# A nanobody against a Saccharibacteria peptidyl-prolyl isomerase

The target is a peptidyl-prolyl cis-trans isomerase from unclassified Candidatus Saccharibacteria.

Target sequence, possibly one domain of the protein: MPEFTPVGDVSELQATDKTVGDGQTAAENSNVIVQYIGALASNGIIFDTSLDTDQPAAFNLNEVIPGFRQGIIGMKVGGTRQILIPSDLGYGEQGTTGIPPNSDLVFTVSLLNVSN

Starting nanobody, numbered sequentially rather than by an antibody scheme: QVQLVESGGGLVQAGGSLRLSCAASGIVSHHYIIGWYRQAPGKERELVAGISIRTGYTYYADSVKGRFTISRDNAKNTVYLQMNSLKPEDTAVYYCAANFVIRTPTEYWGQGTQVTVSS

Predicted complex (target, then binder):
Amino acid sequence: MPEFTPVGDVSELQATDKTVGDGQTAAENSNVIVQYIGALASNGIIFDTSLDTDQPAAFNLNEVIPGFRQGIIGMKVGGTRQILIPSDLGYGEQGTTGIPPNSDLVFTVSLLNVSN
Amino acid sequence: QVQLVESGGGLVQAGGSLRLSCAASGIVSHHYIIGWYRQAPGKERELVAGISIRTGYTYYADSVKGRFTISRDNAKNTVYLQMNSLKPEDTAVYYCAANFVIRTPTEYWGQGTQVTVSS
Repeated sequence: MPEFTPVGDVSELQATDKTVGDGQTAAENSNVIVQYIGALASNGIIFDTSLDTDQPAAFNLNEVIPGFRQGIIGMKVGGTRQILIPSDLGYGEQGTTGIPPNSDLVFTVSLLNVSN
Repeated sequence: QVQLVESGGGLVQAGGSLRLSCAASGIVSHHYIIGWYRQAPGKERELVAGISIRTGYTYYADSVKGRFTISRDNAKNTVYLQMNSLKPEDTAVYYCAANFVIRTPTEYWGQGTQVTVSS
């Protein structure tokens, strides 16, 4: 994962703006259009990304994992943010298909559009 | 509608091999991880292996590393699990599952295929 150094335990959500946008602000119930890279925080291995499709991804923030929702709320369109997600705000102790139990996650998200 | 159809299960002697297939249909996104769970009688379902359709990222449980290989054929929308050096403890129902990453609730499941490894 570019510009990311793997970390040990992530105990709480951490969001770091690489660029602060000047457009519309994402809120709890927003529909967002983003570009993203998602990786395991412990080793930086990318499990998903939108960057190679030339097609941004759309999400309803009510229908995503809690850490992704919480990390995007407050972003402004045009911004880029790195979000460290503790496993209890991701896929938890159970994990999911392809994501091991107790995985902390890291996302880099660029916010392209917000609508309500 | 998303559908996952498993095939390739059966009875095999210890040390033998099987290849499971999971054919996926009704998927309009390339952003998913597809893989295999297994459940033995009286045990919880456990993740065995997964592969990202988009990135080729793979995951293997420690109990199968070096023996099982997951692969994809994106042209056929099919994922394969090559299971070598099979042991009686690999006996389980194997379920194909798909995870649409980030989105909830997004996991889709196949019907399962029985794998029985005799000693």

Every structure and outcome here comes from computational prediction, and none from experiment.

## The target's T97 loop, F68 pocket and F47 strand

Step 1, I33M+N99V, gives a far better predicted binder than the start and becomes the working design. In CDR1, M33 exchanges contact with target F47 for G98 while staying against T97. In CDR3, V99 also rests on target T97 but lacks asparagine's backbone hydrogen bond and T96 contact. Nonpolar contact may suit this loop, though neither substitution is tested alone.

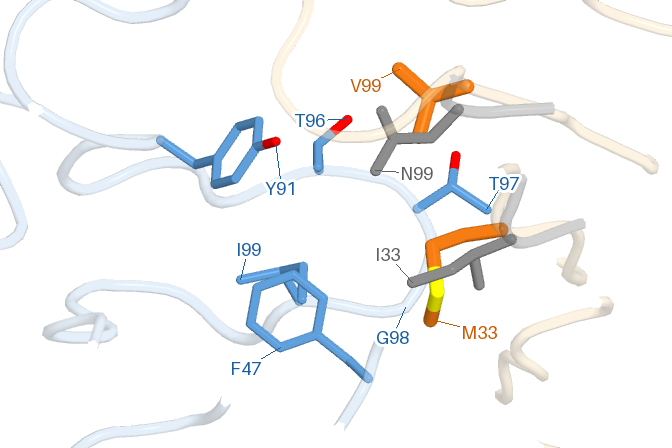
I33M+N99V near target F47, T97 and G98, with old side chains gray, new ones orange and target residues blue. Throughout, dashed lines are the polar contacts of just the one model drawn; the text follows the consensus of the predictions, so the two can differ.

Step 2, Y59D+I102A, is a poorer predicted binder. Binder I102 sits in a hydrophobic pocket formed by target Y36, F59, V64, F68 and F107. Alanine keeps the main-chain hydrogen bonds to target I65 and Y91, but of the pocket residues it reaches only F68. In CDR2, D59 nearly loses target P100. Reduced hydrophobic burial is a plausible cost at both sites.

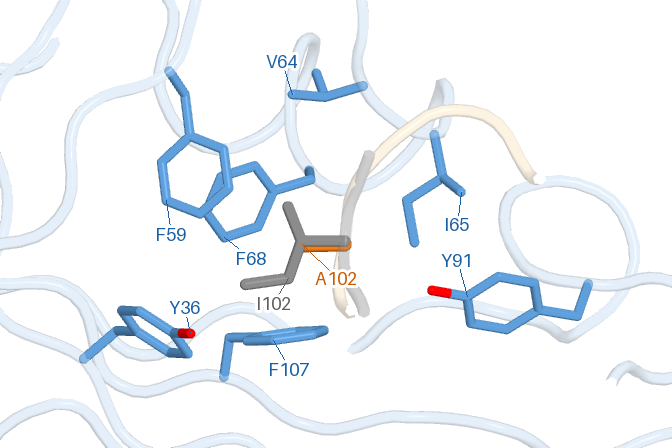
I102A among target Y36, F59, V64, F68 and F107.

With M33L+T55V, step 3 yields a better predicted binder and is carried forward. L33 lies against target G98 and I99, leaving T97. In CDR2, V55 keeps target F47 but gives up D48 and a hydrogen bond to the I46 backbone. Binder Y57 gains contact with target I46 and G98, so the benefit may come from a closer nonpolar fit across this region.

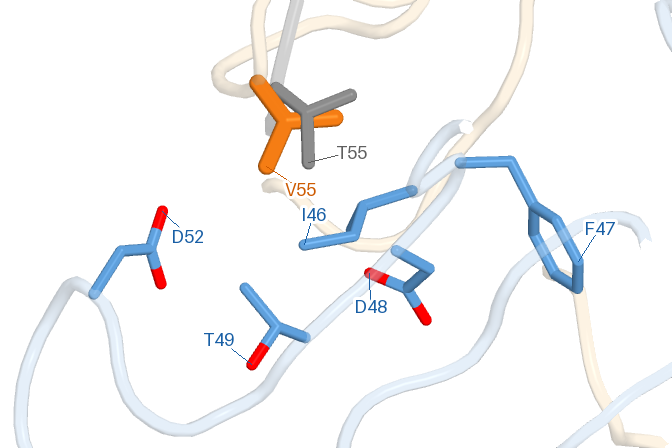
T55V beside target I46, F47 and D48.

## CDR2 and the base of CDR3

Step 4, Y59M+A97L+A98P, produces a far poorer predicted binder. M59 touches target G98 instead of P100, losing the tyrosine's fit against proline. At the base of CDR3, L97 replaces alanine's close contact with a main-chain hydrogen bond to target T97, while binder P98 remains peripheral. Proline could also strain the loop's foundation.

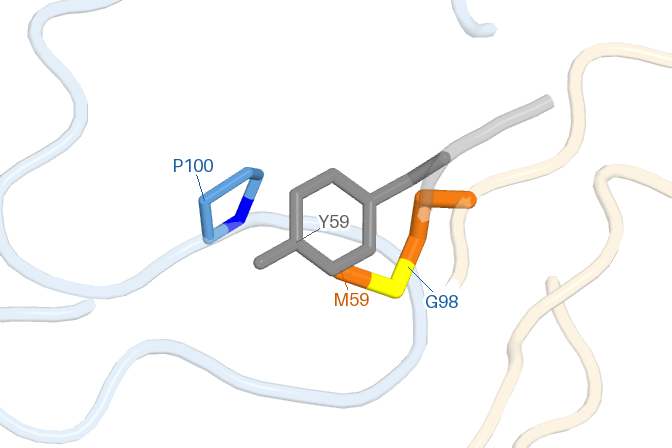
Y59M near target G98 and P100.

Y57L+A98S, in step 5, is also a far poorer predicted binder. Binder Y57 spans target I45, I46, F47 and G98 and hydrogen-bonds to the G98 backbone, whereas leucine retains only I45. Since binder position 98 hardly engages the target in either form, the broken tyrosine bridge is the likelier cause.

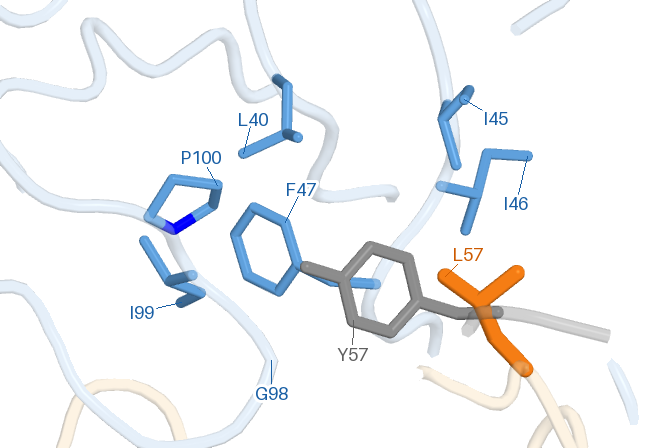
Y57L near target I45, I46, F47 and G98.

Step 6 tries Y59W+A98T, and the result is a far poorer predicted binder. W59 still meets target P100, and binder T98 only grazes target T97, as alanine did. Elsewhere, binder H31, R54 and Y57 lose contacts while other residues gain some. These shifts do not clearly explain so large a decline.

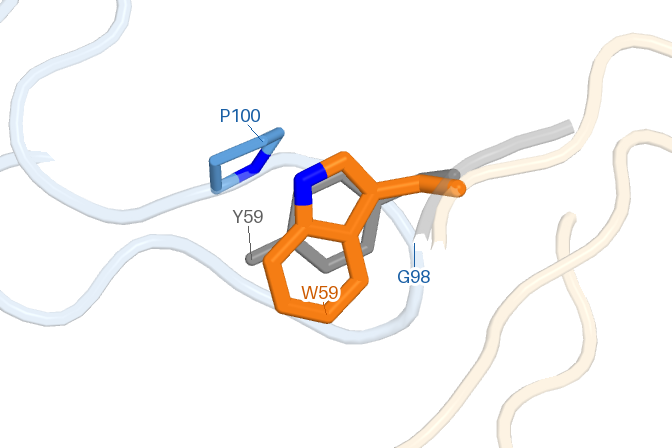
Y59W beside target G98 and P100.

In step 7, G50L+V55H+A97L makes a far poorer predicted binder, with no reliable placement on the target. In the working design, binder G50 skims target G98, V55 rests on target F47 and A97 on target T97. All three replacements are larger, so crowding is possible, but the new contacts cannot be assessed.

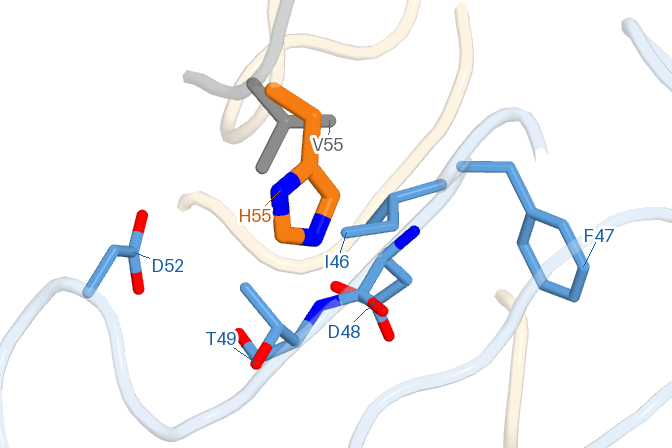
V55H, laid onto the working design's pose, near target I46, F47 and D48.

## Around target Y36, D48 and I45

Step 8, H31F+V101F, gives a far poorer predicted binder. CDR1's H31 hydrogen-bonds to target Y36 and D48 and touches S50. Phenylalanine cannot form those bonds and makes no lasting contact. In CDR3, F101 keeps target F47 and D48 and adds Y36, which suggests that extra aromatic surface does not make up for the histidine's polar interactions.

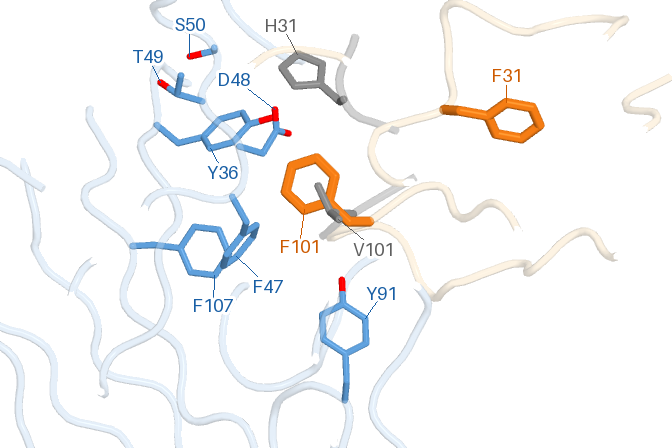
H31F+V101F near target Y36, F47, D48 and S50.

The design from step 9, Y57F+Y59E+F100I, is a far poorer predicted binder. Lacking the hydroxyl, F57 makes no hydrogen bond to target G98 and holds only I45. E59 leaves target P100, and binder position 100, previously just brushing target F59, disengages. A ring alone seems insufficient at 57, although the accompanying substitutions may contribute.

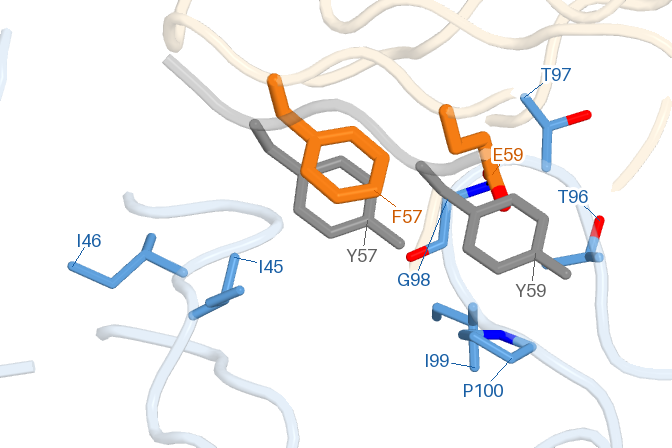
Y57F+Y59E near target I45, I46, G98 and P100.

Step 10, Y57S+Y59H, is a poorer predicted binder. S57 trades tyrosine's broad contact for a hydrogen bond to the target I46 backbone, and H59 only skirts target G98 and P100. Lost aromatic coverage probably matters, but the contacts leave unexplained why this decline is milder than the preceding one.

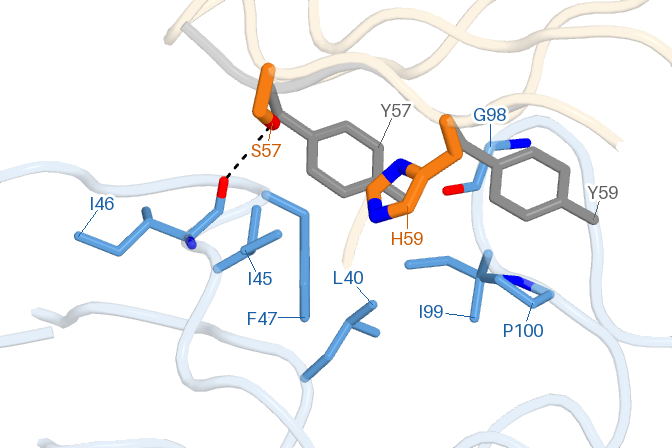
Y57S+Y59H near target I45, I46, F47, G98 and P100.

## The CDR3 tip and neighbouring CDR2

Step 11, I102L+T104E+P105G, delivers a better predicted binder and becomes the working design. L102 preserves the pocket contacts and main-chain bonds, except that it leans on target I65 instead of V64. E104 keeps the backbone pairing with target E63 and lies along V64 and I65, dropping threonine's hydrogen bond to V64. G105 gives up proline's contact with target Y91, and binder R103 gains a hydrogen bond to the target A58 backbone. A more flexible loop may seat the leucine better, but no substitution can be credited individually.

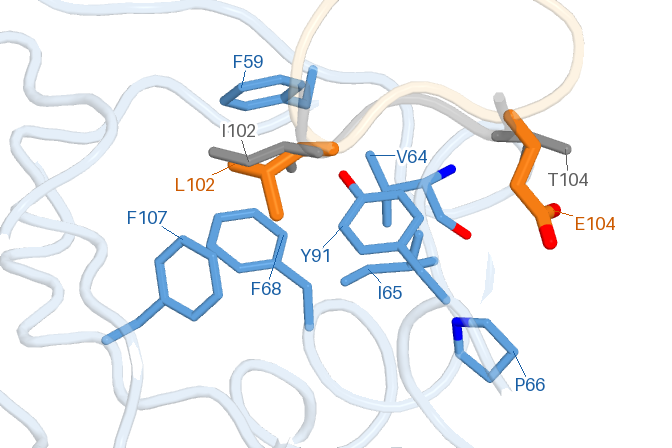
I102L+T104E near target F59, V64, I65, F68 and F107.

V55T+E104L, in step 12, is an equally good predicted binder, and the working design stays unchanged. T55 regains target D48 and the I46 backbone bond at the expense of F47. L104 keeps glutamate's contacts and adds one with target E63. Unless the two effects cancel, neither valine at 55 nor a charge at 104 appears essential.

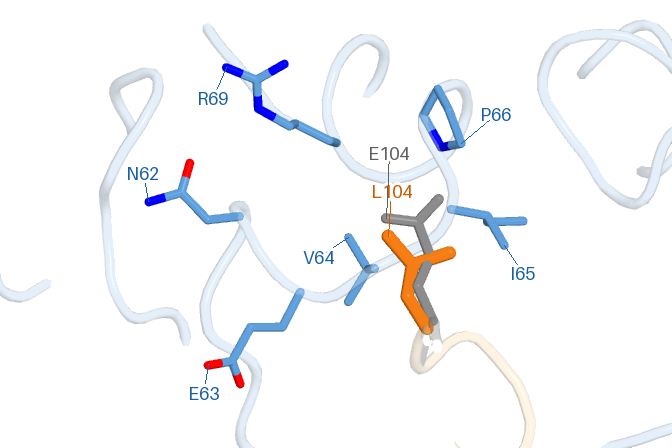
E104L beside target E63, V64 and I65.

Step 13 introduces S52N+Y57D+Y59D and gives a far poorer predicted binder. N52 hydrogen-bonds to the backbone of target F47, which serine only grazed. However, D57 scarcely reaches target I45, and D59 loses target P100. Short, charged side chains seem ill suited to the largely nonpolar surface the tyrosines cover.

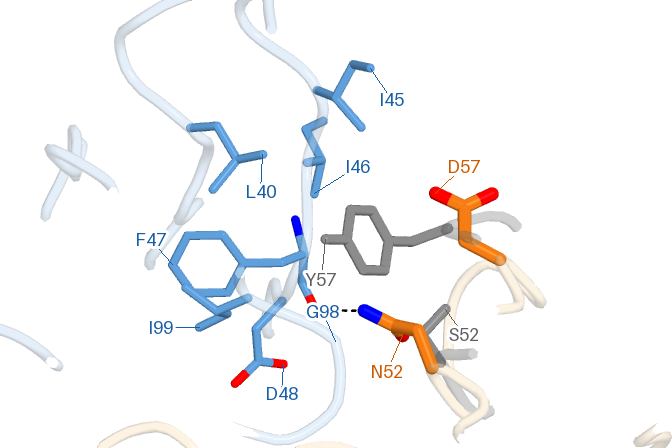
S52N+Y57D near target I45, I46, F47 and G98.

With Y57H+L102H, step 14 is a far poorer predicted binder, and no dependable complex emerges. Histidine replaces both the tyrosine bridging target I45 and G98 and the leucine in the pocket. Burying a polar ring among target F59, F68 and F107 is probably unfavorable, though either substitution could be responsible.

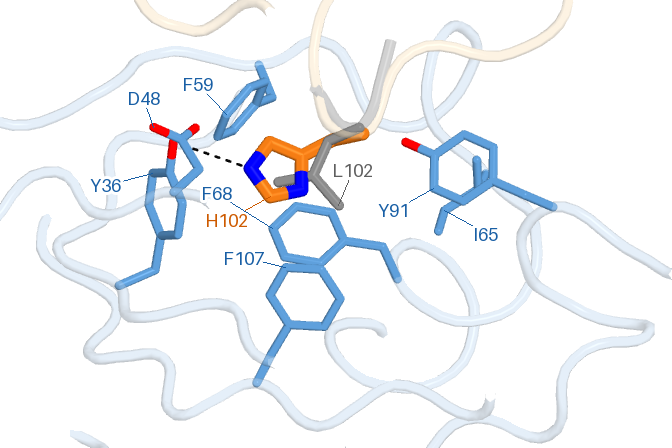
L102H among target Y36, F59, I65, F68 and F107.

Step 15, L102A+E104L+E107Y, yields a poorer predicted binder. A102 keeps its main-chain bonds and the target's pocket phenylalanines but loses close contact with Y36 and I65. L104 reproduces glutamate's contacts, while binder Y107 forfeits the hydrogen bond to target T96. An underfilled pocket would agree with step 2, and the missing bond may add to the cost.

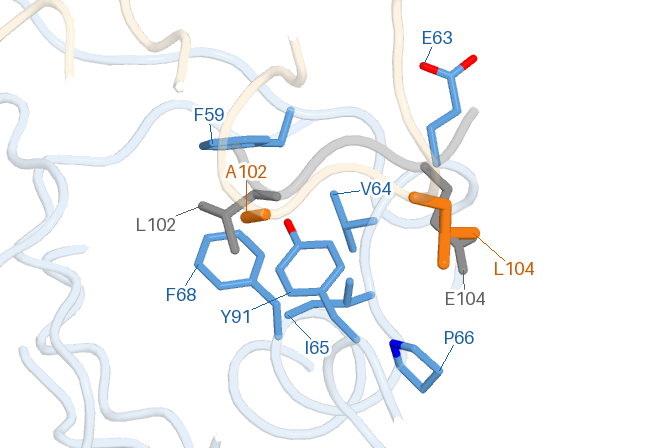
L102A+E104L near target F59, E63, V64, I65 and F68.

## Target D52, T53 and F59

In step 16, Y32V+I53R+R54L makes a better predicted binder and is adopted as the working design. Binder positions 32 and 53 have no persistent target contact before or after. L54 stays against target D52 and T53, but without arginine's D52 salt bridge or T49 backbone bond. Those interactions are evidently dispensable in this combination. The contacts do not explain the gain, which might arise from loop conformation.

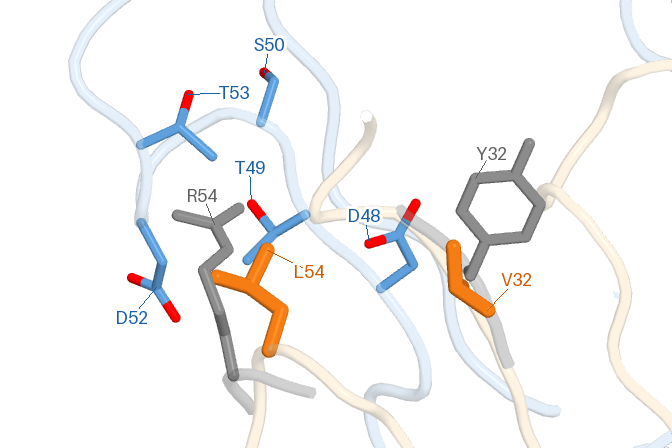
Y32V+R54L near target T49, D52 and T53.

Step 17, H31V+A97L+R103F, is a far poorer predicted binder whose position on the target is uncertain. Valine cannot supply H31's hydrogen bonds to target Y36 and D48. Phenylalanine lacks the polar group of R103, which bonds to the target A58 backbone and lies against F59. Leucine again enlarges the small binder residue facing target T97. Any of these could contribute.

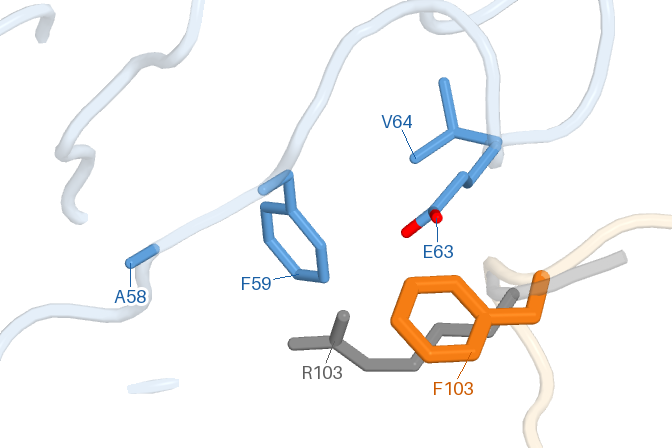
R103F near target A58 and F59.

## The interface as a whole

The best design is that of step 16, a far better predicted binder than the start, with a confidently modelled interface. It carries Y32V+I33L+I53R+R54L+T55V+N99V+I102L+T104E+P105G.

Final sequence: QVQLVESGGGLVQAGGSLRLSCAASGIVSHHVLIGWYRQAPGKERELVAGISRLVGYTYYADSVKGRFTISRDNAKNTVYLQMNSLKPEDTAVYYCAAVFVLREGTEYWGQGTQVTVSS

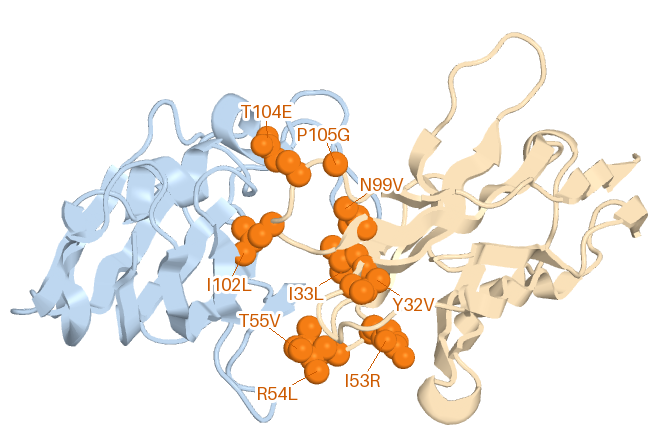
The final complex, with the target pale blue, the binder pale orange and side chains that differ from the start as orange spheres.

Because substitutions always come in groups, preferences at single positions are inferences. The predictions favor leucine or isoleucine at binder position 102, filling the pocket of target Y36, F59, F68 and F107, with backbone pairing from binder 102 and 104 to target I65 and E63. They also favor binder Y57 bridging target I45–F47 and G98, and binder Y59 against target P100. Every design replacing either tyrosine is a poorer predicted binder.

Around these anchors, the favored pattern is aliphatic residues at binder 33 and 99 against the target's T97 loop, histidine at binder 31 for target Y36 and D48, and arginine at binder 103 for the target A58 backbone. Binder positions 54, 55 and 104 appear more tolerant, and a salt bridge to target D52 is optional. The predictions argue against alanine or histidine at binder 102, acidic residues at 57 or 59, nonpolar replacements at 31, and leucine at 97.